Substitutions in a nanobody against a bacterial PIN domain protein

The target, a bacterial PIN domain-containing protein: MNVVYDTNVILDVLLQRQPFDIESARIMNFVEAGSIGGYLCATTLTNIHYIVTRTYSVKQSLDGIQRLLRIFDIAPVNRIVLENAAQSKFADFEDAVLYESAKFMDADAIVTRNIRDFKLALLPVYTPRELSMIFAEPGSENE

The starting nanobody, numbered sequentially along the chain: EVQLVESGGGLVQAGGSLRLSCVASGITFRLVRMAWYRQPPGNERDWVATIFAVFPYYADSVKGRFTVSRDNAKNTLYLQMNSLEPEDTATYYCWDKEYDIWGQGTLVTVSS

Structure prediction before any mutation:
């Protein structure tokens, strides 16, 4: 199962933003374990660099990016993706680019804590908790 | 249940290196924030390093010398300790924050 992770899912973990960070960290563990084919939109990495540099430092930002690249593949942002995003009806252009990038690579889903921002998407969109429940062991529902 | 078992402790000369392991068993996909603590003889447990997902954090006293990492395929947390000094002598414990569980500890002795 190939899933594109929204920028805020990664930032919630990196910046330890409660209460969202725990479920986001769990779904990142599925990528590291190889249970999920995890993808980041190319623009997610530049967004992480900008935000983490302003919050902490360039060194922390680049270290975080290198660690993400060890476990995530990249959903491309090319001319077709950008043209389709610019013609879309998404309210946020960055969300449109992420969606079109996911669509271009035939992703199975997008994971985000803001499902409403992706209501125009024609592929499955999960919250971190919903994605985590798909990969939970049988009989683990109480967890 | 989740269980943690440390290993890799021993006697090492000052300036040497050791790698500690902490093997996790049970429902390991919920282990998202794990840490190393150490307890010097006759003292309290001190935080050493934490890993949260893939992101590591270090106490100032070990920064640059120690490296925490995790191998989720082996359900194992590692602590690579370089440039060891006698003040690093302690029992080293593995801990999971969310379950609040500890391993049994592994003794590291650094001699002059």

All structures and binding effects described here come from computation, and none has been measured.

Round 1 tests V32P in the nanobody's CDR1, and predicted affinity goes up. Valine lies against target I22, A25 and R26, whereas proline keeps only I22. Elsewhere, binder R30 moves away from the like-charged target R26, and binder Y57 gains a hydrogen bond to the backbone of target V13. Proline restricts the backbone, so the benefit may come from loop shape. This variant becomes the incumbent, the best design so far.

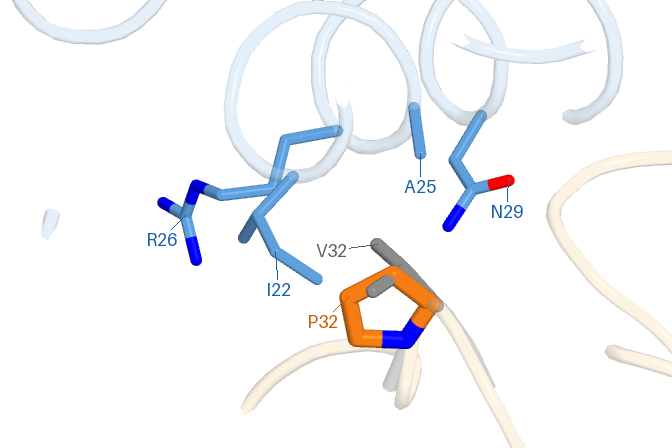
V32P near target I22, A25, R26 and N29, with the old side chain gray, the new one orange and target residues blue. In every panel, a dashed line is a polar contact in that particular model; the text follows the consensus of the predictions, so the two can differ.

In round 2, F29I+R30D in CDR1 is predicted to weaken binding. Binder position 29 only grazes the target with either side chain. Binder R30 had rested on target N29 and formed a salt bridge with E137, and the shorter, negative aspartate keeps neither interaction. That is a plausible cost, though the substitutions are not tested separately. The incumbent stays.

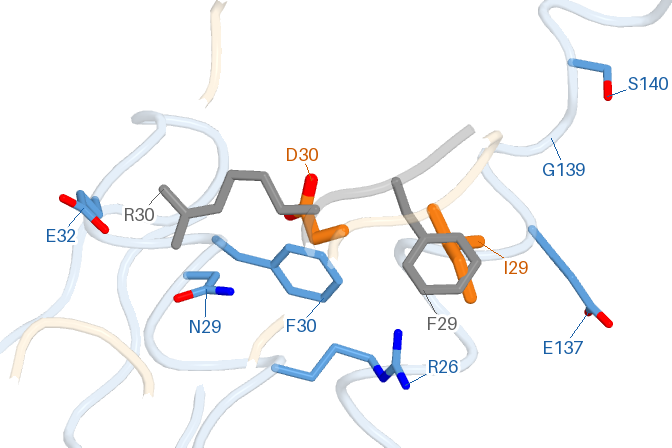
F29I+R30D, with target R26, N29, F30 and E137 among the residues drawn.

The short version for T28D, the CDR1 substitution of round 3: worse predicted binding. Threonine brushes the target's acidic tail around E137 and E141, while aspartate makes no lasting contact. Charge repulsion is possible, but such faint contacts explain little. The substitution is dropped.

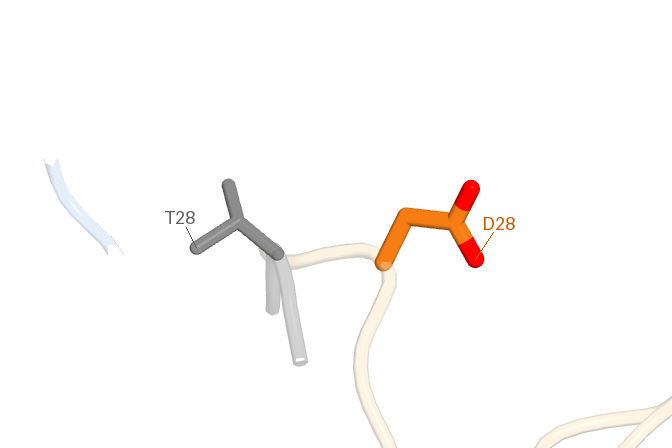
T28D, with the old binder laid onto the new pose and no target residue close enough to draw.

With F52L+V54I in place in CDR2 for round 4, predicted binding rises sharply. Leucine retains phenylalanine's contacts with target V13, Q16, D21 and A25, giving up I22. Isoleucine keeps valine's backbone hydrogen bond to target R67 and now packs against M28, E32, R67, L68 and I71. Its extra carbon seems to fill a largely hydrophobic patch between helices, although the credit belongs to the pair. Both substitutions join the incumbent.

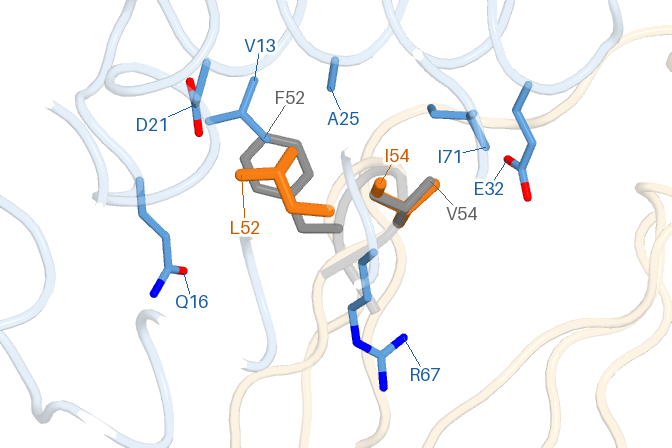
F52L+V54I beside target V13, Q16, D21, A25, E32, R67 and I71.

Round 5 tries R30P+L52K+Y57W, spanning CDR1 and CDR2, and predicted affinity drops steeply. Proline gives up the salt bridge that binder R30 now makes with target E32. Tryptophan rests on target L14 and Q16 but lacks tyrosine's hydrogen bonds to the V13 and L14 backbone. Lysine forms a hydrogen bond with target Q16 and a salt bridge with D21, yet leaves A25. Those polar bonds may not repay the cost of taking a charge out of water. The incumbent holds.

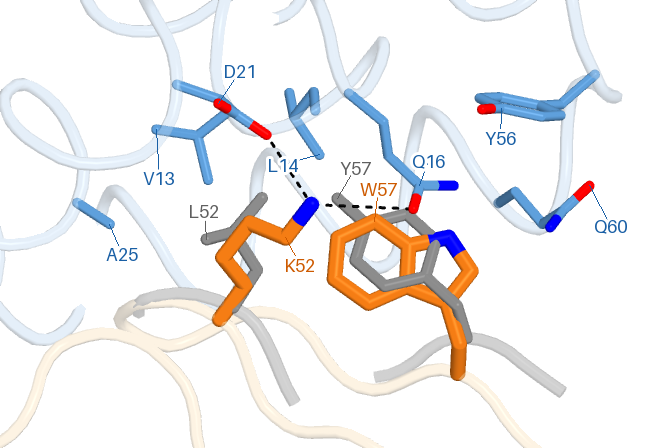
L52K and Y57W, with target V13, L14, Q16, D21 and A25 among the residues drawn.

In round 6, G26H+L52N weakens modelled binding greatly. Binder position 26, in CDR1, has no stable target contact before or after, which directs suspicion to 52. Asparagine touches target V13 and bonds to its backbone but loses leucine's packing on Q16, D21 and A25. A short polar group appears to be a poor replacement for that nonpolar bulk. Neither substitution is kept.

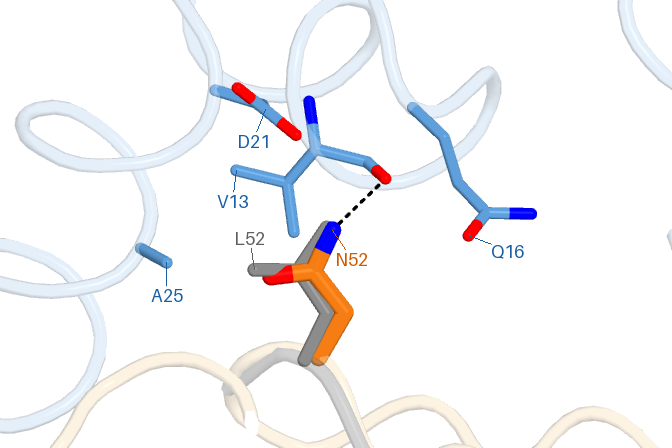
L52N with target V13, Q16, D21 and A25.

For R30G+P32K+Y57R in round 7, the short version is much worse predicted binding. The substitutions remove binder R30 from target N29 and E32, P32 from I22, A25 and R26, and Y57 from V13, L14 and Q16. The variant cannot be placed on the target reliably, so there are no new contacts to interpret. The incumbent is unchanged.

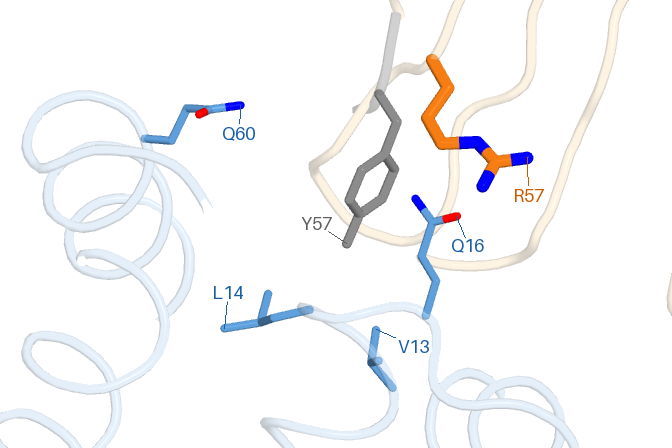
Y57R with target V13, L14, Q16 and Q60.

With L52V+E98R in place in round 8, computed binding falls a long way. Valine reaches only target V13, suggesting that hydrophobicity without length is insufficient at 52. In CDR3, binder E98 had a salt bridge with target R26. Arginine instead brings a positive charge close to R26, though it pairs with target E141. Either substitution could be responsible, and both are discarded.

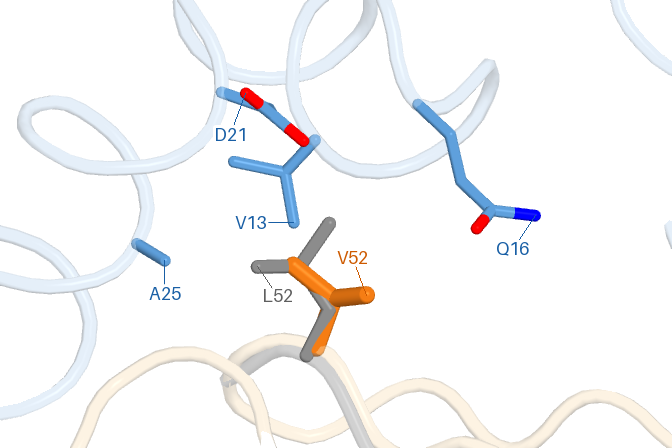
L52V with target V13, Q16, D21 and A25.

Predicted affinity for the round 9 variant, P32Y+Y57N+E98Q, goes down sharply. Tyrosine at 32 keeps proline's contacts and adds a hydrogen bond to target R26, but neighboring binder R30 loses its hold on N29 and E32. Asparagine trades the contacts with target V13, L14 and Q16 for a hydrogen bond to Q60. Neutral glutamine cannot maintain the salt bridge to R26. The new hydrogen bonds apparently fail to cover these losses, and the incumbent remains.

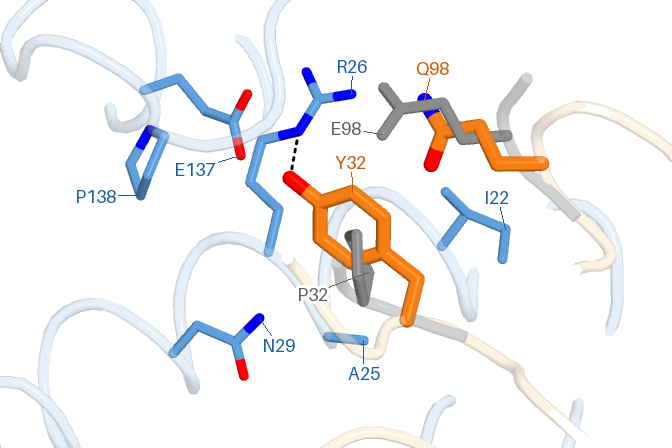
P32Y and E98Q, with target I22, A25, R26 and N29 among the residues drawn.

In round 10, F29W+R33L in CDR1 has essentially no effect on predicted binding. Neither aromatic residue at 29 holds a steady contact. Leucine at 33 keeps arginine's packing on target I22 while losing its hydrogen bond to Q16 and salt bridge to D21. Those bonds may be worth little overall, perhaps because water competes for the same groups. The incumbent stays.

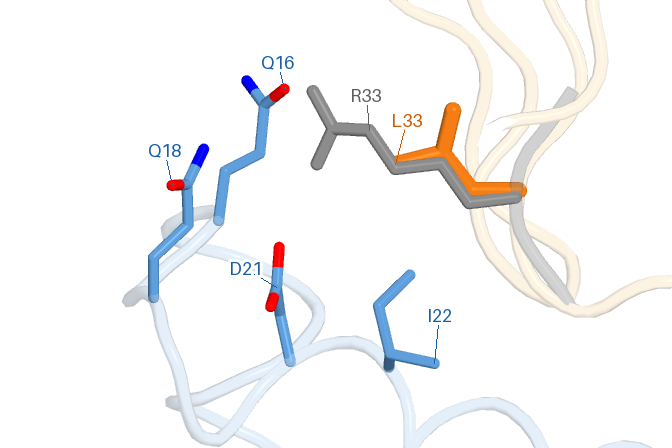
R33L with target Q16, Q18, D21 and I22.

Round 11 tests P32T, and the short version is weaker predicted binding. Threonine touches target R26 but lets go of I22 and A25. Binder R30 also leaves target N29 and E32 and ends up near the positive R26. This lone substitution supports the inference that proline helps position the surrounding loop, and proline is retained.

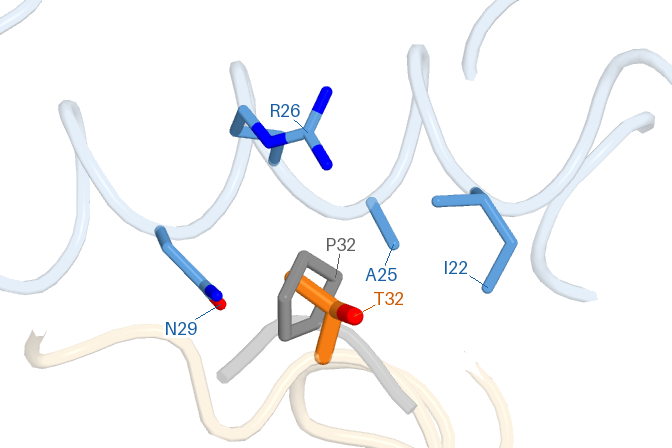
P32T with target I22, A25, R26 and N29.

With G26K+R30N in place for round 12, modelled binding stays about level. Lysine only skims target E143, where glycine had no steady contact. Asparagine loses arginine's salt bridge to target E32 but packs and hydrogen bonds with R26 and N29. Position 30 therefore seems able to manage without a positive charge. The incumbent is not replaced.

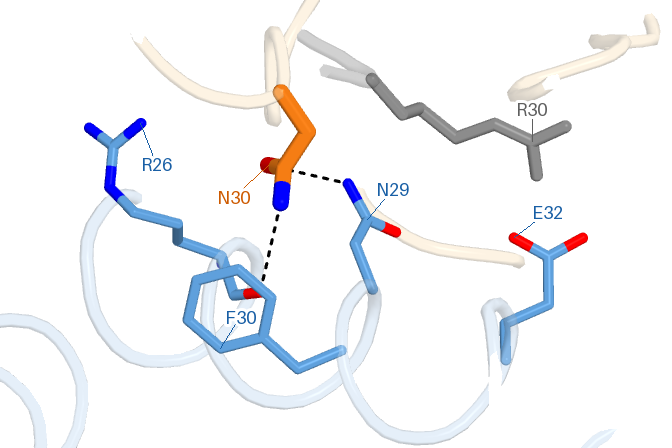
R30N with target R26, N29, F30 and E32.

Predicted affinity goes up for R30P+L31P+Y57W in round 13. Proline at 30 preserves the packing and backbone hydrogen bond with target N29, and binder framework residue R70 takes over the salt bridge to E32. Position 31, which scarcely touched N29, now makes a backbone hydrogen bond to it. Tryptophan lies on target L14 and Q16, without tyrosine's hydrogen bonds. Consecutive prolines may hold CDR1 in a suitable shape, and all three substitutions enter the incumbent. Because R30P and Y57W also appear in round 5, L52K becomes the leading suspect there, although L31P differs too.

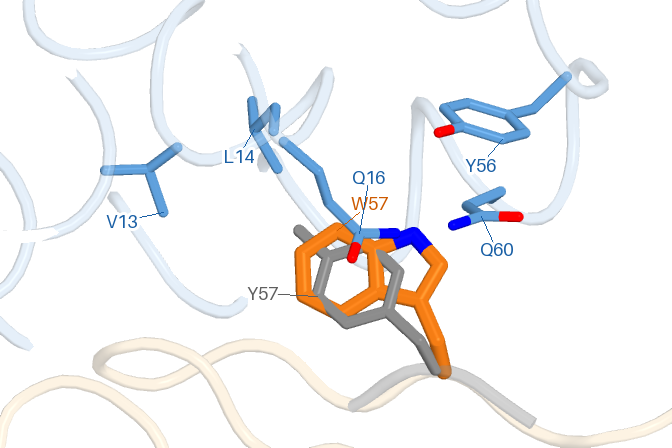
Y57W with target V13, L14, Q16, Y56 and Q60.

In round 14, P31F+I54V is predicted to weaken binding severely. Phenylalanine hardly reaches target N29, and the backbone hydrogen bonds to N29 from binder positions 30 and 31 both disappear. Valine keeps target E32, I71 and the backbone bond to R67, but loses packing on M28 and R67. Both loops seem to fit less closely, so the incumbent stands.

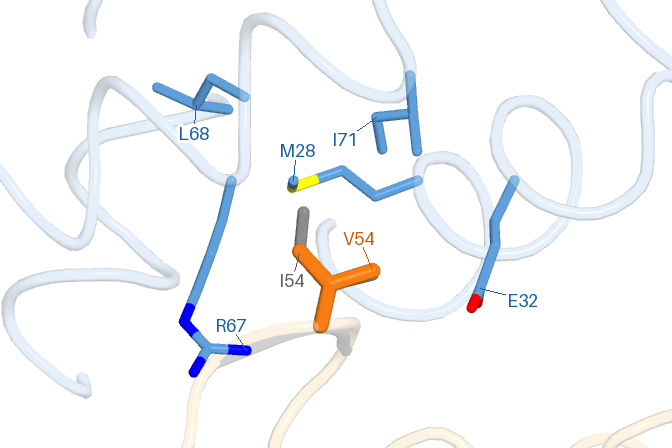
I54V with target M28, E32, R67, L68 and I71.

The short version for P32M+L52F in round 15: binding is expected to be worse. Methionine exchanges target I22 for A25 while keeping R26, and binder P30 and P31 lose their hydrogen bonds to N29. Phenylalanine keeps all of leucine's partners and adds I22. The contacts thus point more toward a disturbed CDR1 than toward position 52, without proving it. The pair is set aside.

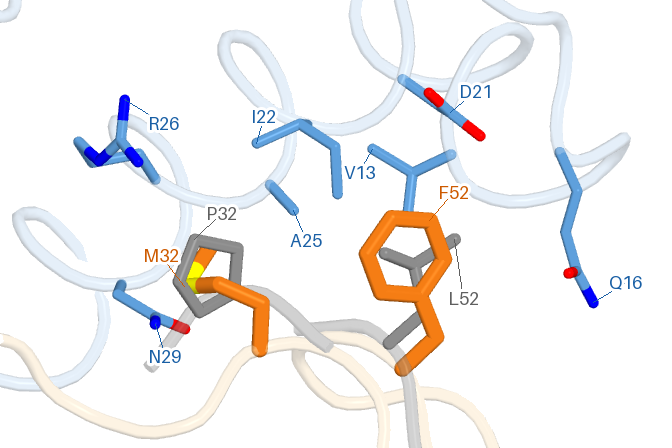
P32M+L52F with target V13, Q16, D21, I22, A25, R26 and N29.

With P32K+I54Y in place in round 16, predicted binding falls steeply. Lysine loses proline's contacts with target I22 and R26, perhaps repelled by the arginine. Tyrosine adds a hydrogen bond to the backbone of target M28 but no longer packs on R67, and binder A53 comes off M28. The ring may be too bulky here. Neither substitution is carried forward.

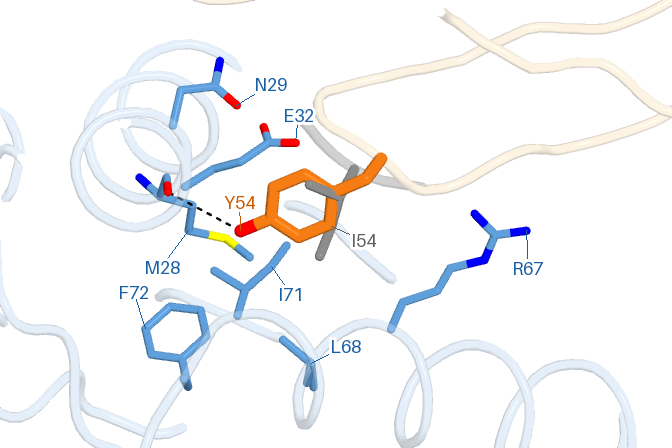
I54Y with target M28, N29, E32, R67, L68, I71 and F72.

The best design overall is the round 13 incumbent, carrying R30P+L31P+V32P+F52L+V54I+Y57W. It has a confidently modelled interface and is predicted to bind far better than the starting nanobody.

Its sequence: EVQLVESGGGLVQAGGSLRLSCVASGITFPPPRMAWYRQPPGNERDWVATILAIFPWYADSVKGRFTVSRDNAKNTLYLQMNSLEPEDTATYYCWDKEYDIWGQGTLVTVSS

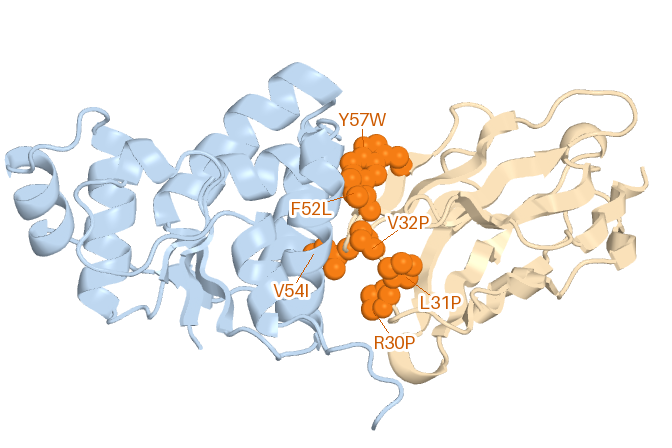
The final complex, with the target pale blue, the binder pale orange and side chains that differ from the start as orange spheres.

Against this target, the predictions favor a hydrophobic CDR2 fitted to the helical surface. Binder 52 suits leucine, spanning target V13 to A25, and 54 suits isoleucine, against M28, R67 and I71. Between these patches, binder F55, which was never varied, covers target V13, L14, M28 and L68. An aromatic residue at 57 lies over target L14 and Q16. In CDR1, the predictions favor prolines at 30 to 32, with the backbone bonding to target N29 and P32 resting on I22 and R26. Proline at 32 has the firmest support, since it was tested alone. Binder E98 and R70 supply complementary charges for target R26 and E32, while the salt bridge from binder R33 appears dispensable.

The predictions argue against replacing P32, putting short, polar or charged residues at 52, shrinking or greatly enlarging 54, giving up the aromatic ring at 57, and removing the negative charge at 98. Most of these warnings rest on combined substitutions, but they share a theme: a new hydrogen bond or salt bridge seldom appears to compensate for lost packing or a displaced loop.